Client: A tryptophan sits beside a cluster of leucines at the site on my target, a YqcC-like domain-containing protein from Gammaproteobacteria.

The target sequence: MPADIPGLLTDIEQALKALGWWQDAPPSPEALASTQPFCVDTLSLPQWLQFVLLPRLRALVAAGSPLPTRIAVYPMAVESFRGMKEDTQALAEAIAQLDEALSGQRVVRDA

The starting minibinder, 68 residues long: RKLSFAFFAGYYFNTGYEPDELSDEEIREYLRQLKESLRDADERGLSEEQRRATAFLIREIEEYLASQ

Backbone model:
Amino acid sequence: MPADIPGLLTDIEQALKALGWWQDAPPSPEALASTQPFCVDTLSLPQWLQFVLLPRLRALVAAGSPLPTRIAVYPMAVESFRGMKEDTQALAEAIAQLDEALSGQRVVRDA
Amino acid sequence: RKLSFAFFAGYYFNTGYEPDELSDEEIREYLRQLKESLRDADERGLSEEQRRATAFLIREIEEYLASQ
Repeated sequence: MPADIPGLLTDIEQALKALGWWQDAPPSPEALASTQPFCVDTLSLPQWLQFVLLPRLRALVAAGSPLPTRIAVYPMAVESFRGMKEDTQALAEAIAQLDEALSGQRVVRDA
Repeated sequence: RKLSFAFFAGYYFNTGYEPDELSDEEIREYLRQLKESLRDADERGLSEEQRRATAFLIREIEEYLASQ
């Protein structure tokens, strides 16, 4: 079965909203212009998901462009969310499913 | 010997370029910058999450470079 990429992106958006991590105001243009992977010096991972990952993938889908396949966001999510008070399980699961859909590889979930 | 898919995800979505276009010198510069950010984390105001994410990326790059 072909993966439902738009549906997986919606799942990530809804999980961010359920956590209260969906922002109305975007980060500054300077923060978004970071050259470091994940904008790790200027953005939280939830911000990177909302303002970088989702818009980029949605644009590729809308254009019918090839989607990237060498993607593993889930390991970064595990590290970023480790020890947080919030229940991030739904968000991490949606990210793992996106990784599986893009990469074609099974993602082992952390306990 | 592949660059980590996690580093690749972070690099690709930010830049639009594949990591395969990065030279070893460029990858070592990313490593240096990440280590500098973590060293200066208090002055830069990095959250605990950002510190964990930065440390994770450092490990991913170091594992890649060690496999060369």

How do they meet?

Consultant: The binder's first helix sets Phe13 against that tryptophan, target Trp48. Its second helix touches the target loop around Pro37, and its third lies across target Met76. All structures here are computed, and every verdict on binding is a prediction from a modelled interface, not a measurement.

Client: What does the swap F13Q do to the binder?

Consultant: It is predicted to bind worse. Phe13 nestles among target Trp48, Leu53, Arg56, Leu57, Pro68 and Ile71, whereas glutamine only grazes Val52. A polar amide probably suits this greasy pocket poorly.

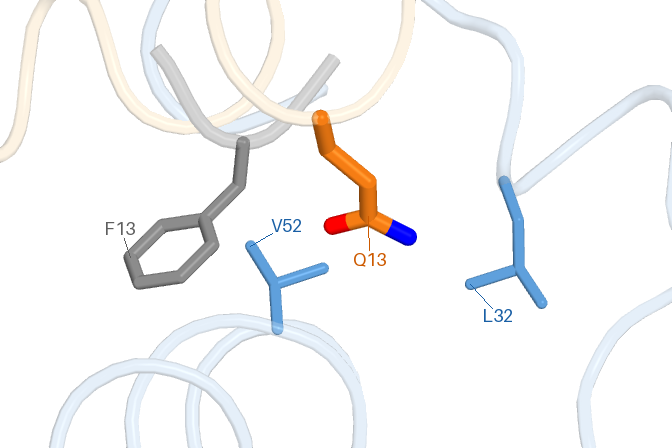
F13Q, with the old side chain in gray, the new one in orange, and target Leu32 and Val52 in blue. Each close-up shows one of several predicted models, with close polar atoms joined by dashes; the text follows the consensus of the predictions, so the two can differ.

Client: And G10Y+Q50I?

Consultant: The modelled interface deteriorates sharply. Tyrosine presses against target Gln36, Pro37 and Phe38, where glycine makes little contact, and isoleucine loses Gln50's hydrogen bond to the target's Val40 backbone. Crowding, the lost bond or both could be responsible.

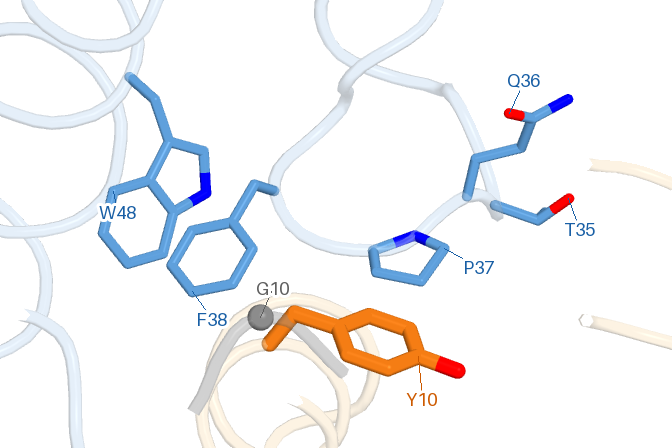
G10Y with target Gln36, Pro37, Phe38 and Trp48.

Client: What about L57F, in the third helix?

Consultant: That candidate comes out far behind in the prediction. Leucine fits against target Phe38, Val40 and Met76, while the ring trades Val40 for Pro37. Both are hydrophobic, so size or shape is the likely problem.

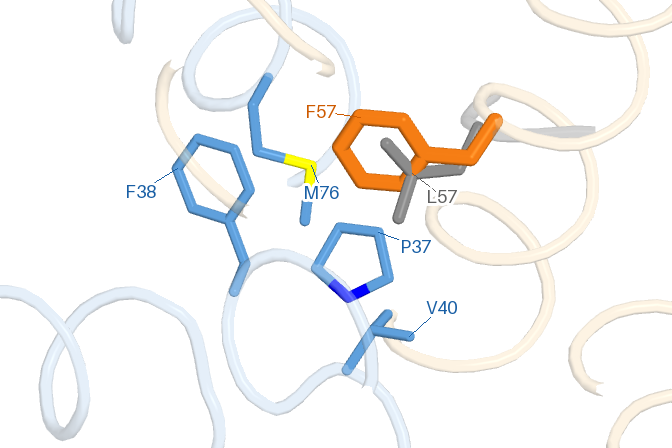
L57F with target Pro37, Phe38, Val40 and Met76.

Client: How does A9S fare?

Consultant: The prediction hardly moves. Serine keeps alanine's contact with target Ile71 and hydrogen-bonds to the Ala72 backbone, but binder Asp20 loses its salt bridge to target Arg70. Alanine stays.

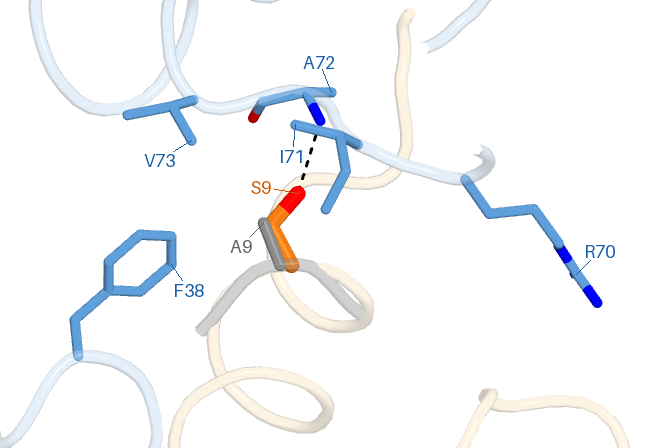
A9S with target Arg70, Ile71 and Ala72.

Client: And Y30F, in the second helix?

Consultant: Predicted binding is about the same, so it isn't kept. Without its hydroxyl, the ring only brushes target Pro37, suggesting that tyrosine's packing there contributes little.

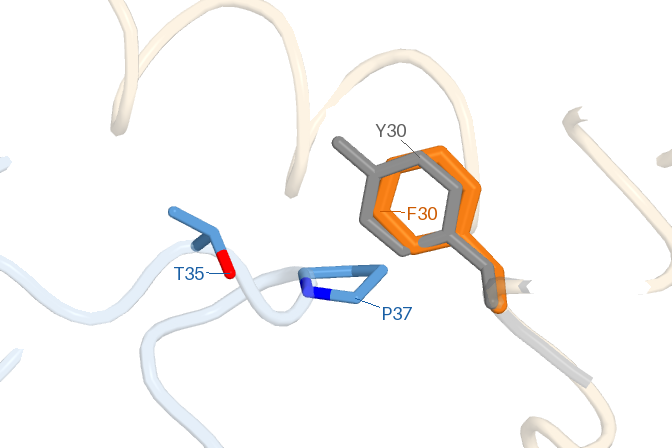
Y30F with target Thr35 and Pro37.

Client: What happens with L3V?

Consultant: It comes out level in the prediction. Neither side chain holds a lasting target contact from this binder loop, and leucine remains.

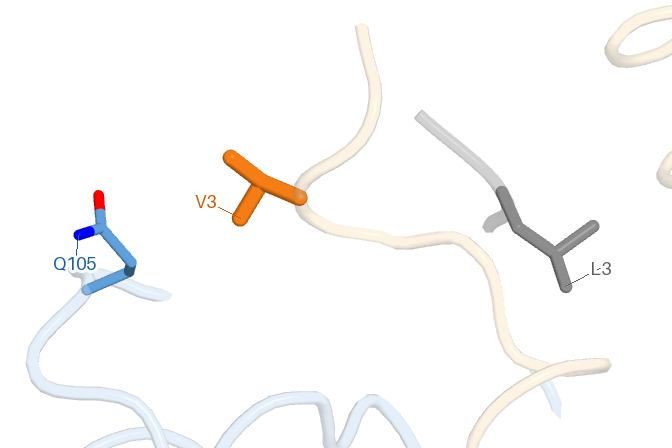
L3V with target Gln105.

Client: How about F13L+L57Y?

Consultant: This is expected to be a much weaker binder. In the target pocket, Leu13 reaches only Trp48 and Arg56. Binder Tyr57 makes the same contacts as phenylalanine at that position. An underfilled pocket and an ill-fitting ring may both contribute.

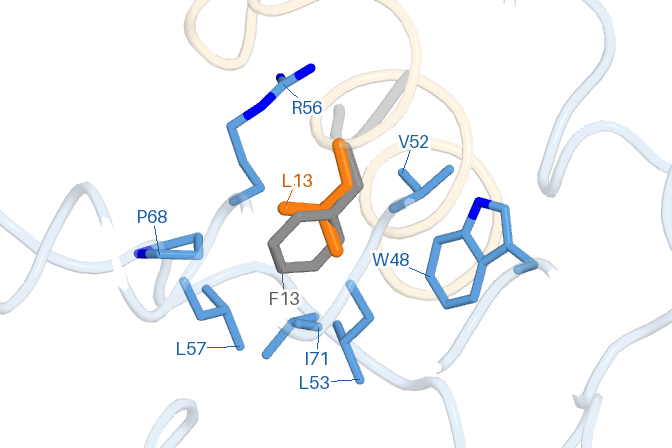
F13L with the target pocket, including Trp48, Leu53, Arg56 and Ile71.

Client: And A9E+L57E?

Consultant: It is predicted to bind far worse, and the binder shifts on the target. Glu9 loses alanine's contact with target Ile71, while Glu57 lies against target Pro37, Phe38 and Met76. Charge is probably costly on these nonpolar surfaces, though the swaps can't be judged separately.

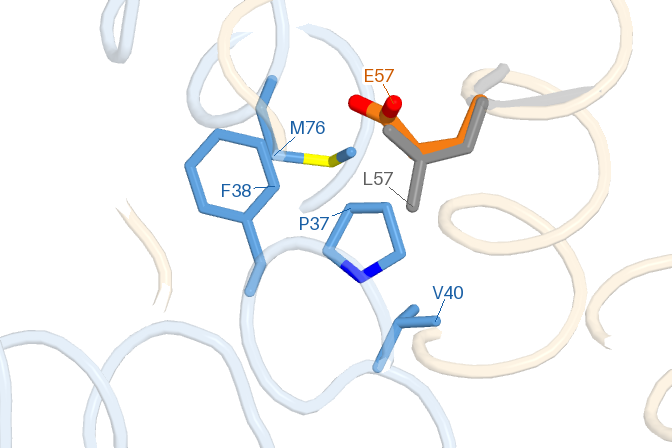
L57E with target Pro37, Phe38, Val40 and Met76.

Client: What does Y30Q give?

Consultant: The modelled interface holds steady. Glutamine replaces packing against target Pro37 with a hydrogen bond to the Thr35 backbone, apparently an even trade. The starting design is still the running best.

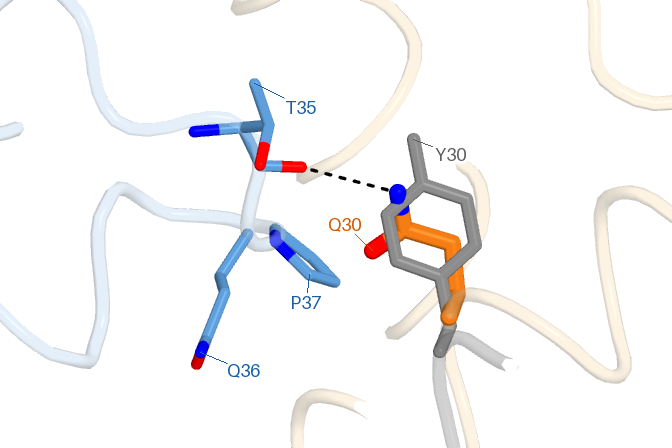
Y30Q with target Thr35, Gln36 and Pro37.

Client: What about F5R+F8Y, in the first helix?

Consultant: The modelled interface improves, making this the running best. Arg5 preserves phenylalanine's packing along target Arg70, Ile71 and Ala72, plus the backbone bond to Ala72, and adds a hydrogen bond to Gln105. Tyr8 rests on target Arg70 as Phe8 does. Arginine's long stem and polar tip plausibly suit this spot, but the credit belongs to the pair.

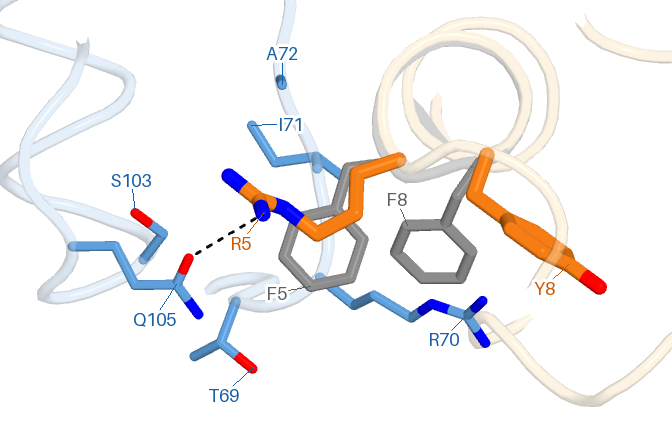
F5R+F8Y with target Arg70, Ile71, Ala72 and Gln105.

Client: And Y12F on that design?

Consultant: It falls far behind in the prediction. The ring still meets target Pro68 and now reaches Leu60, while small contacts elsewhere come and go. They don't explain why removing a hydroxyl costs so much.

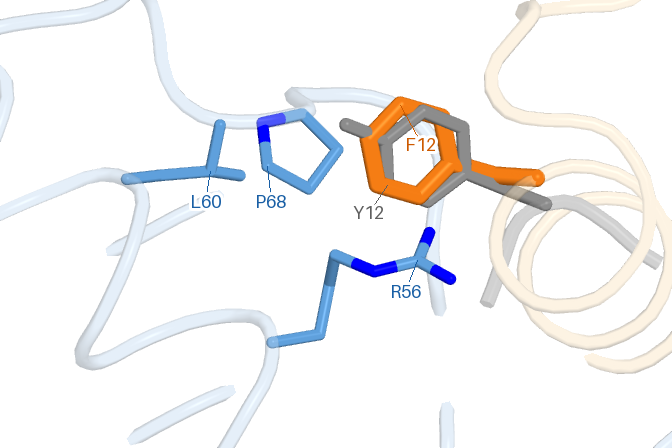
Y12F with target Arg56, Leu60 and Pro68.

Client: How does E21W do?

Consultant: Expected binding is essentially unchanged. This loop glutamate only skims target Arg70, and tryptophan finds no stable partner, so the swap is dropped.

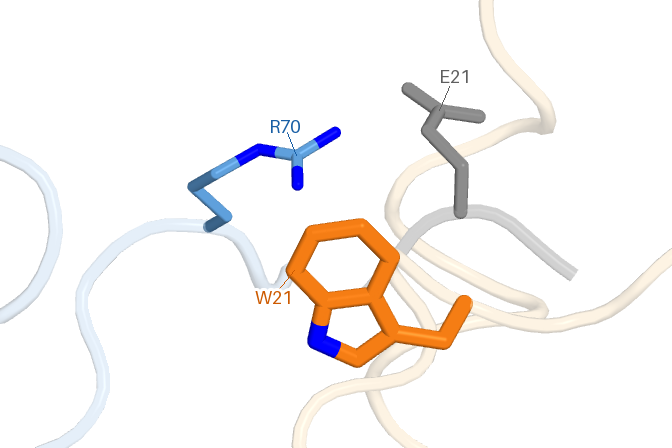
E21W with target Arg70.

Client: What about S37T, in the second helix?

Consultant: This candidate comes out ahead in the prediction and becomes the running best. Serine scarcely reaches target Gln36 and Asp41, whereas threonine hydrogen-bonds to the former and packs against the latter. Binder Arg44 also gains a salt bridge to Asp41. The added methyl may settle the helix against this loop.

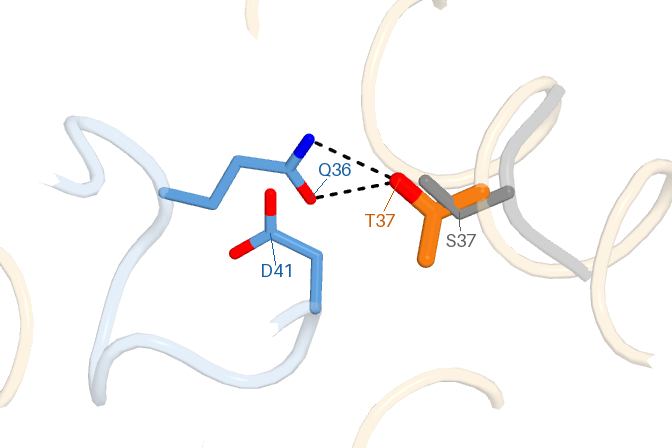
S37T with target Gln36 and Asp41.

Client: And E18D+R44L?

Consultant: The prediction is about even, and neither is kept. The shorter aspartate gives up Glu18's bonds to the target backbone at Thr69 and Arg70, and leucine loses the bridge to target Asp41. Those may be dispensable, or offset by gains such as a backbone bond between binder Gly10 and target Phe38.

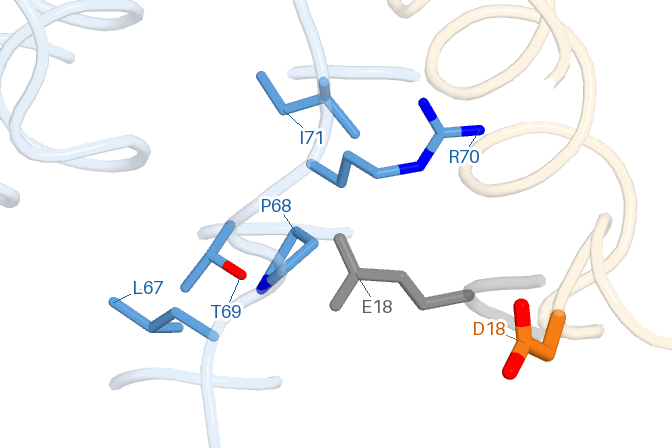
E18D with target Pro68, Thr69 and Arg70.

Client: What does Q50I do alone?

Consultant: A weaker binder is expected. Isoleucine still touches target Leu43 but cannot make glutamine's hydrogen bonds to the Val40 and Leu43 backbone, which probably favors a polar partner. Binder Glu18 loses contacts too.

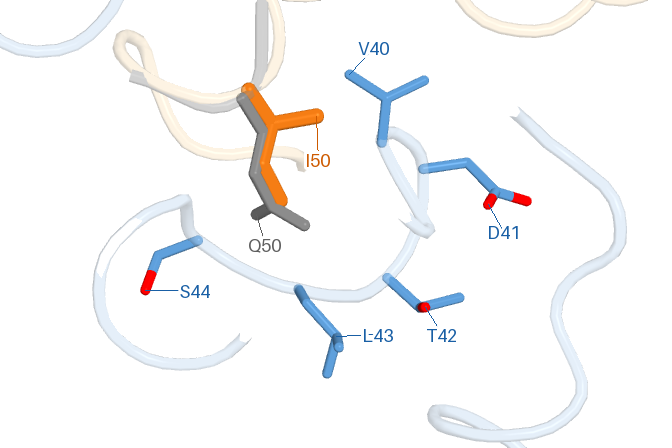
Q50I with target Val40, Asp41 and Leu43.

Client: How about R59M?

Consultant: It is predicted to bind about equally well. The salt bridge to target Glu79 disappears with nothing in its place, so that pairing seems to add little. Arginine stays.

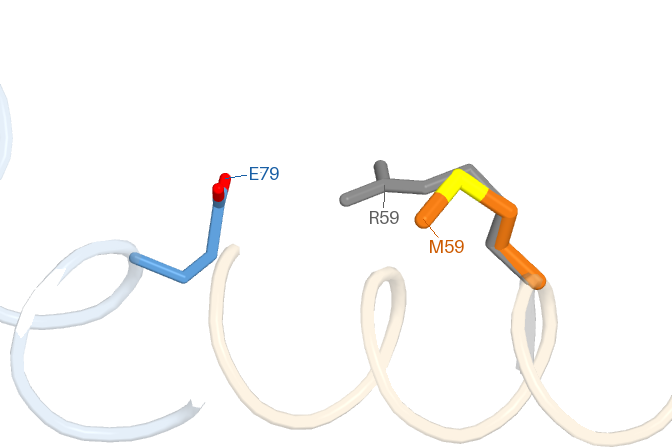
R59M with target Glu79.

Client: And F13W?

Consultant: The modelled interface deteriorates. Tryptophan keeps most of the target pocket and adds Leu60 and Pro68, but leaves Val52, and binder Asn14 and Glu18 lose bonds to the target backbone. The larger ring may disturb its neighbours' fit.

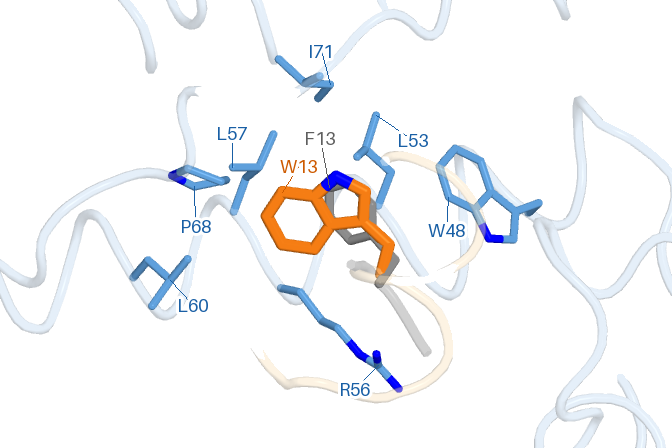
F13W with target Trp48, Arg56, Leu60 and Pro68.

Client: What happens with R5Q+A9I?

Consultant: That pair comes out behind in the prediction. Gln5 loses arginine's close packing and its bonds to target Ala72 and Gln105. Ile9 reaches beyond target Ile71 to Phe38 and Pro68, while binder Phe13 loses Ile71, perhaps through crowding. Either swap could be at fault.

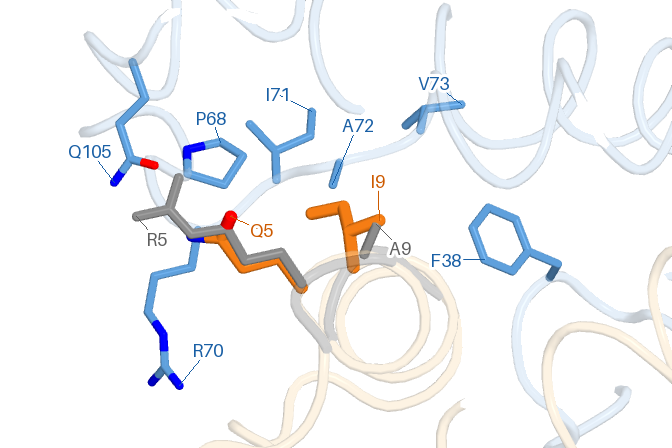
R5Q+A9I with target Phe38, Pro68, Ile71, Ala72 and Gln105.

Client: And N14L, in the first helix?

Consultant: It is predicted to bind better and is carried forward. Asparagine hydrogen-bonds to the target backbone at Thr35 and Gln36, whereas leucine packs against both residues and Pro37. Covering that surface may be worth more than bonds that water can also supply.

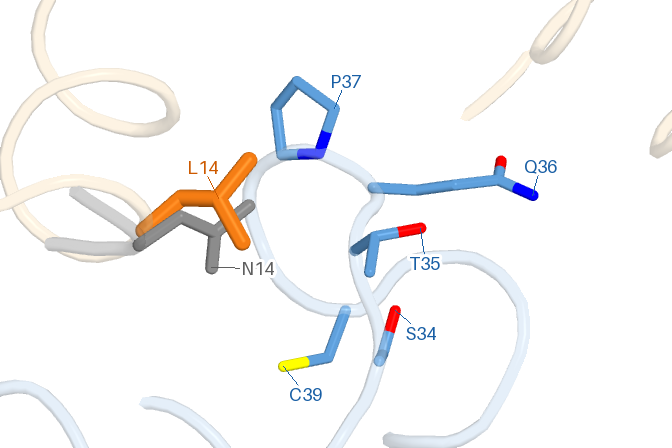
N14L with target Thr35, Gln36 and Pro37.

Client: Which design is best overall?

Consultant: The one carrying F5R+F8Y+N14L+S37T. It is expected to be a much stronger binder than the start, and its interface is predicted with confidence.

Its sequence: RKLSRAFYAGYYFLTGYEPDELSDEEIREYLRQLKETLRDADERGLSEEQRRATAFLIREIEEYLASQ

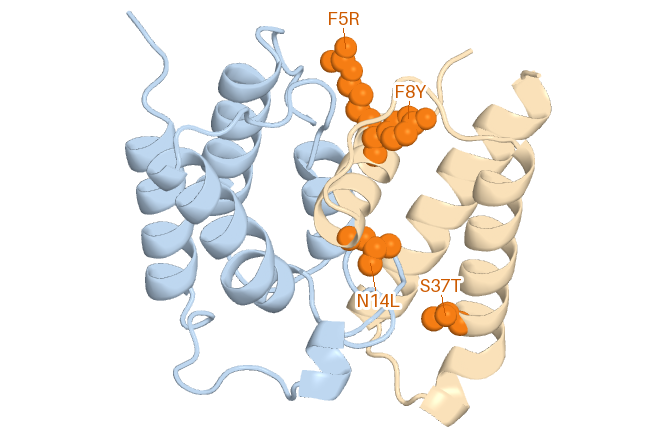
The final complex, with the target in pale blue, the binder in pale orange and the changed side chains as orange spheres.

Client: So what does this target want from a binder?

Consultant: The predictions favor closely sized hydrophobic side chains: binder Phe13 in the target's Trp48 pocket, binder Leu57 against target Phe38 and Met76, and binder Leu14 over target Pro37. Around them, they favor side chains that both pack and hydrogen-bond: binder Thr37 and Gln50 along the target loop from Gln36 to Leu43, and binder Arg5, accompanied by Tyr8, near target Arg70. Binder Tyr12 should keep its hydroxyl, though the reason is unclear.

On the binder, they argue against glutamine or tryptophan at 13, aromatic rings at 57 and isoleucine at 50. Bulk at 9 or 10 and negative charge at 9 or 57 also look unfavorable, but that evidence comes only from paired swaps. Positions 3, 21, 30 and 59, and 18 and 44 together, tolerate the swaps tried. Extra contacts alone are a poor guide, since the predictions appear to favor side chains that fit over those that simply touch more.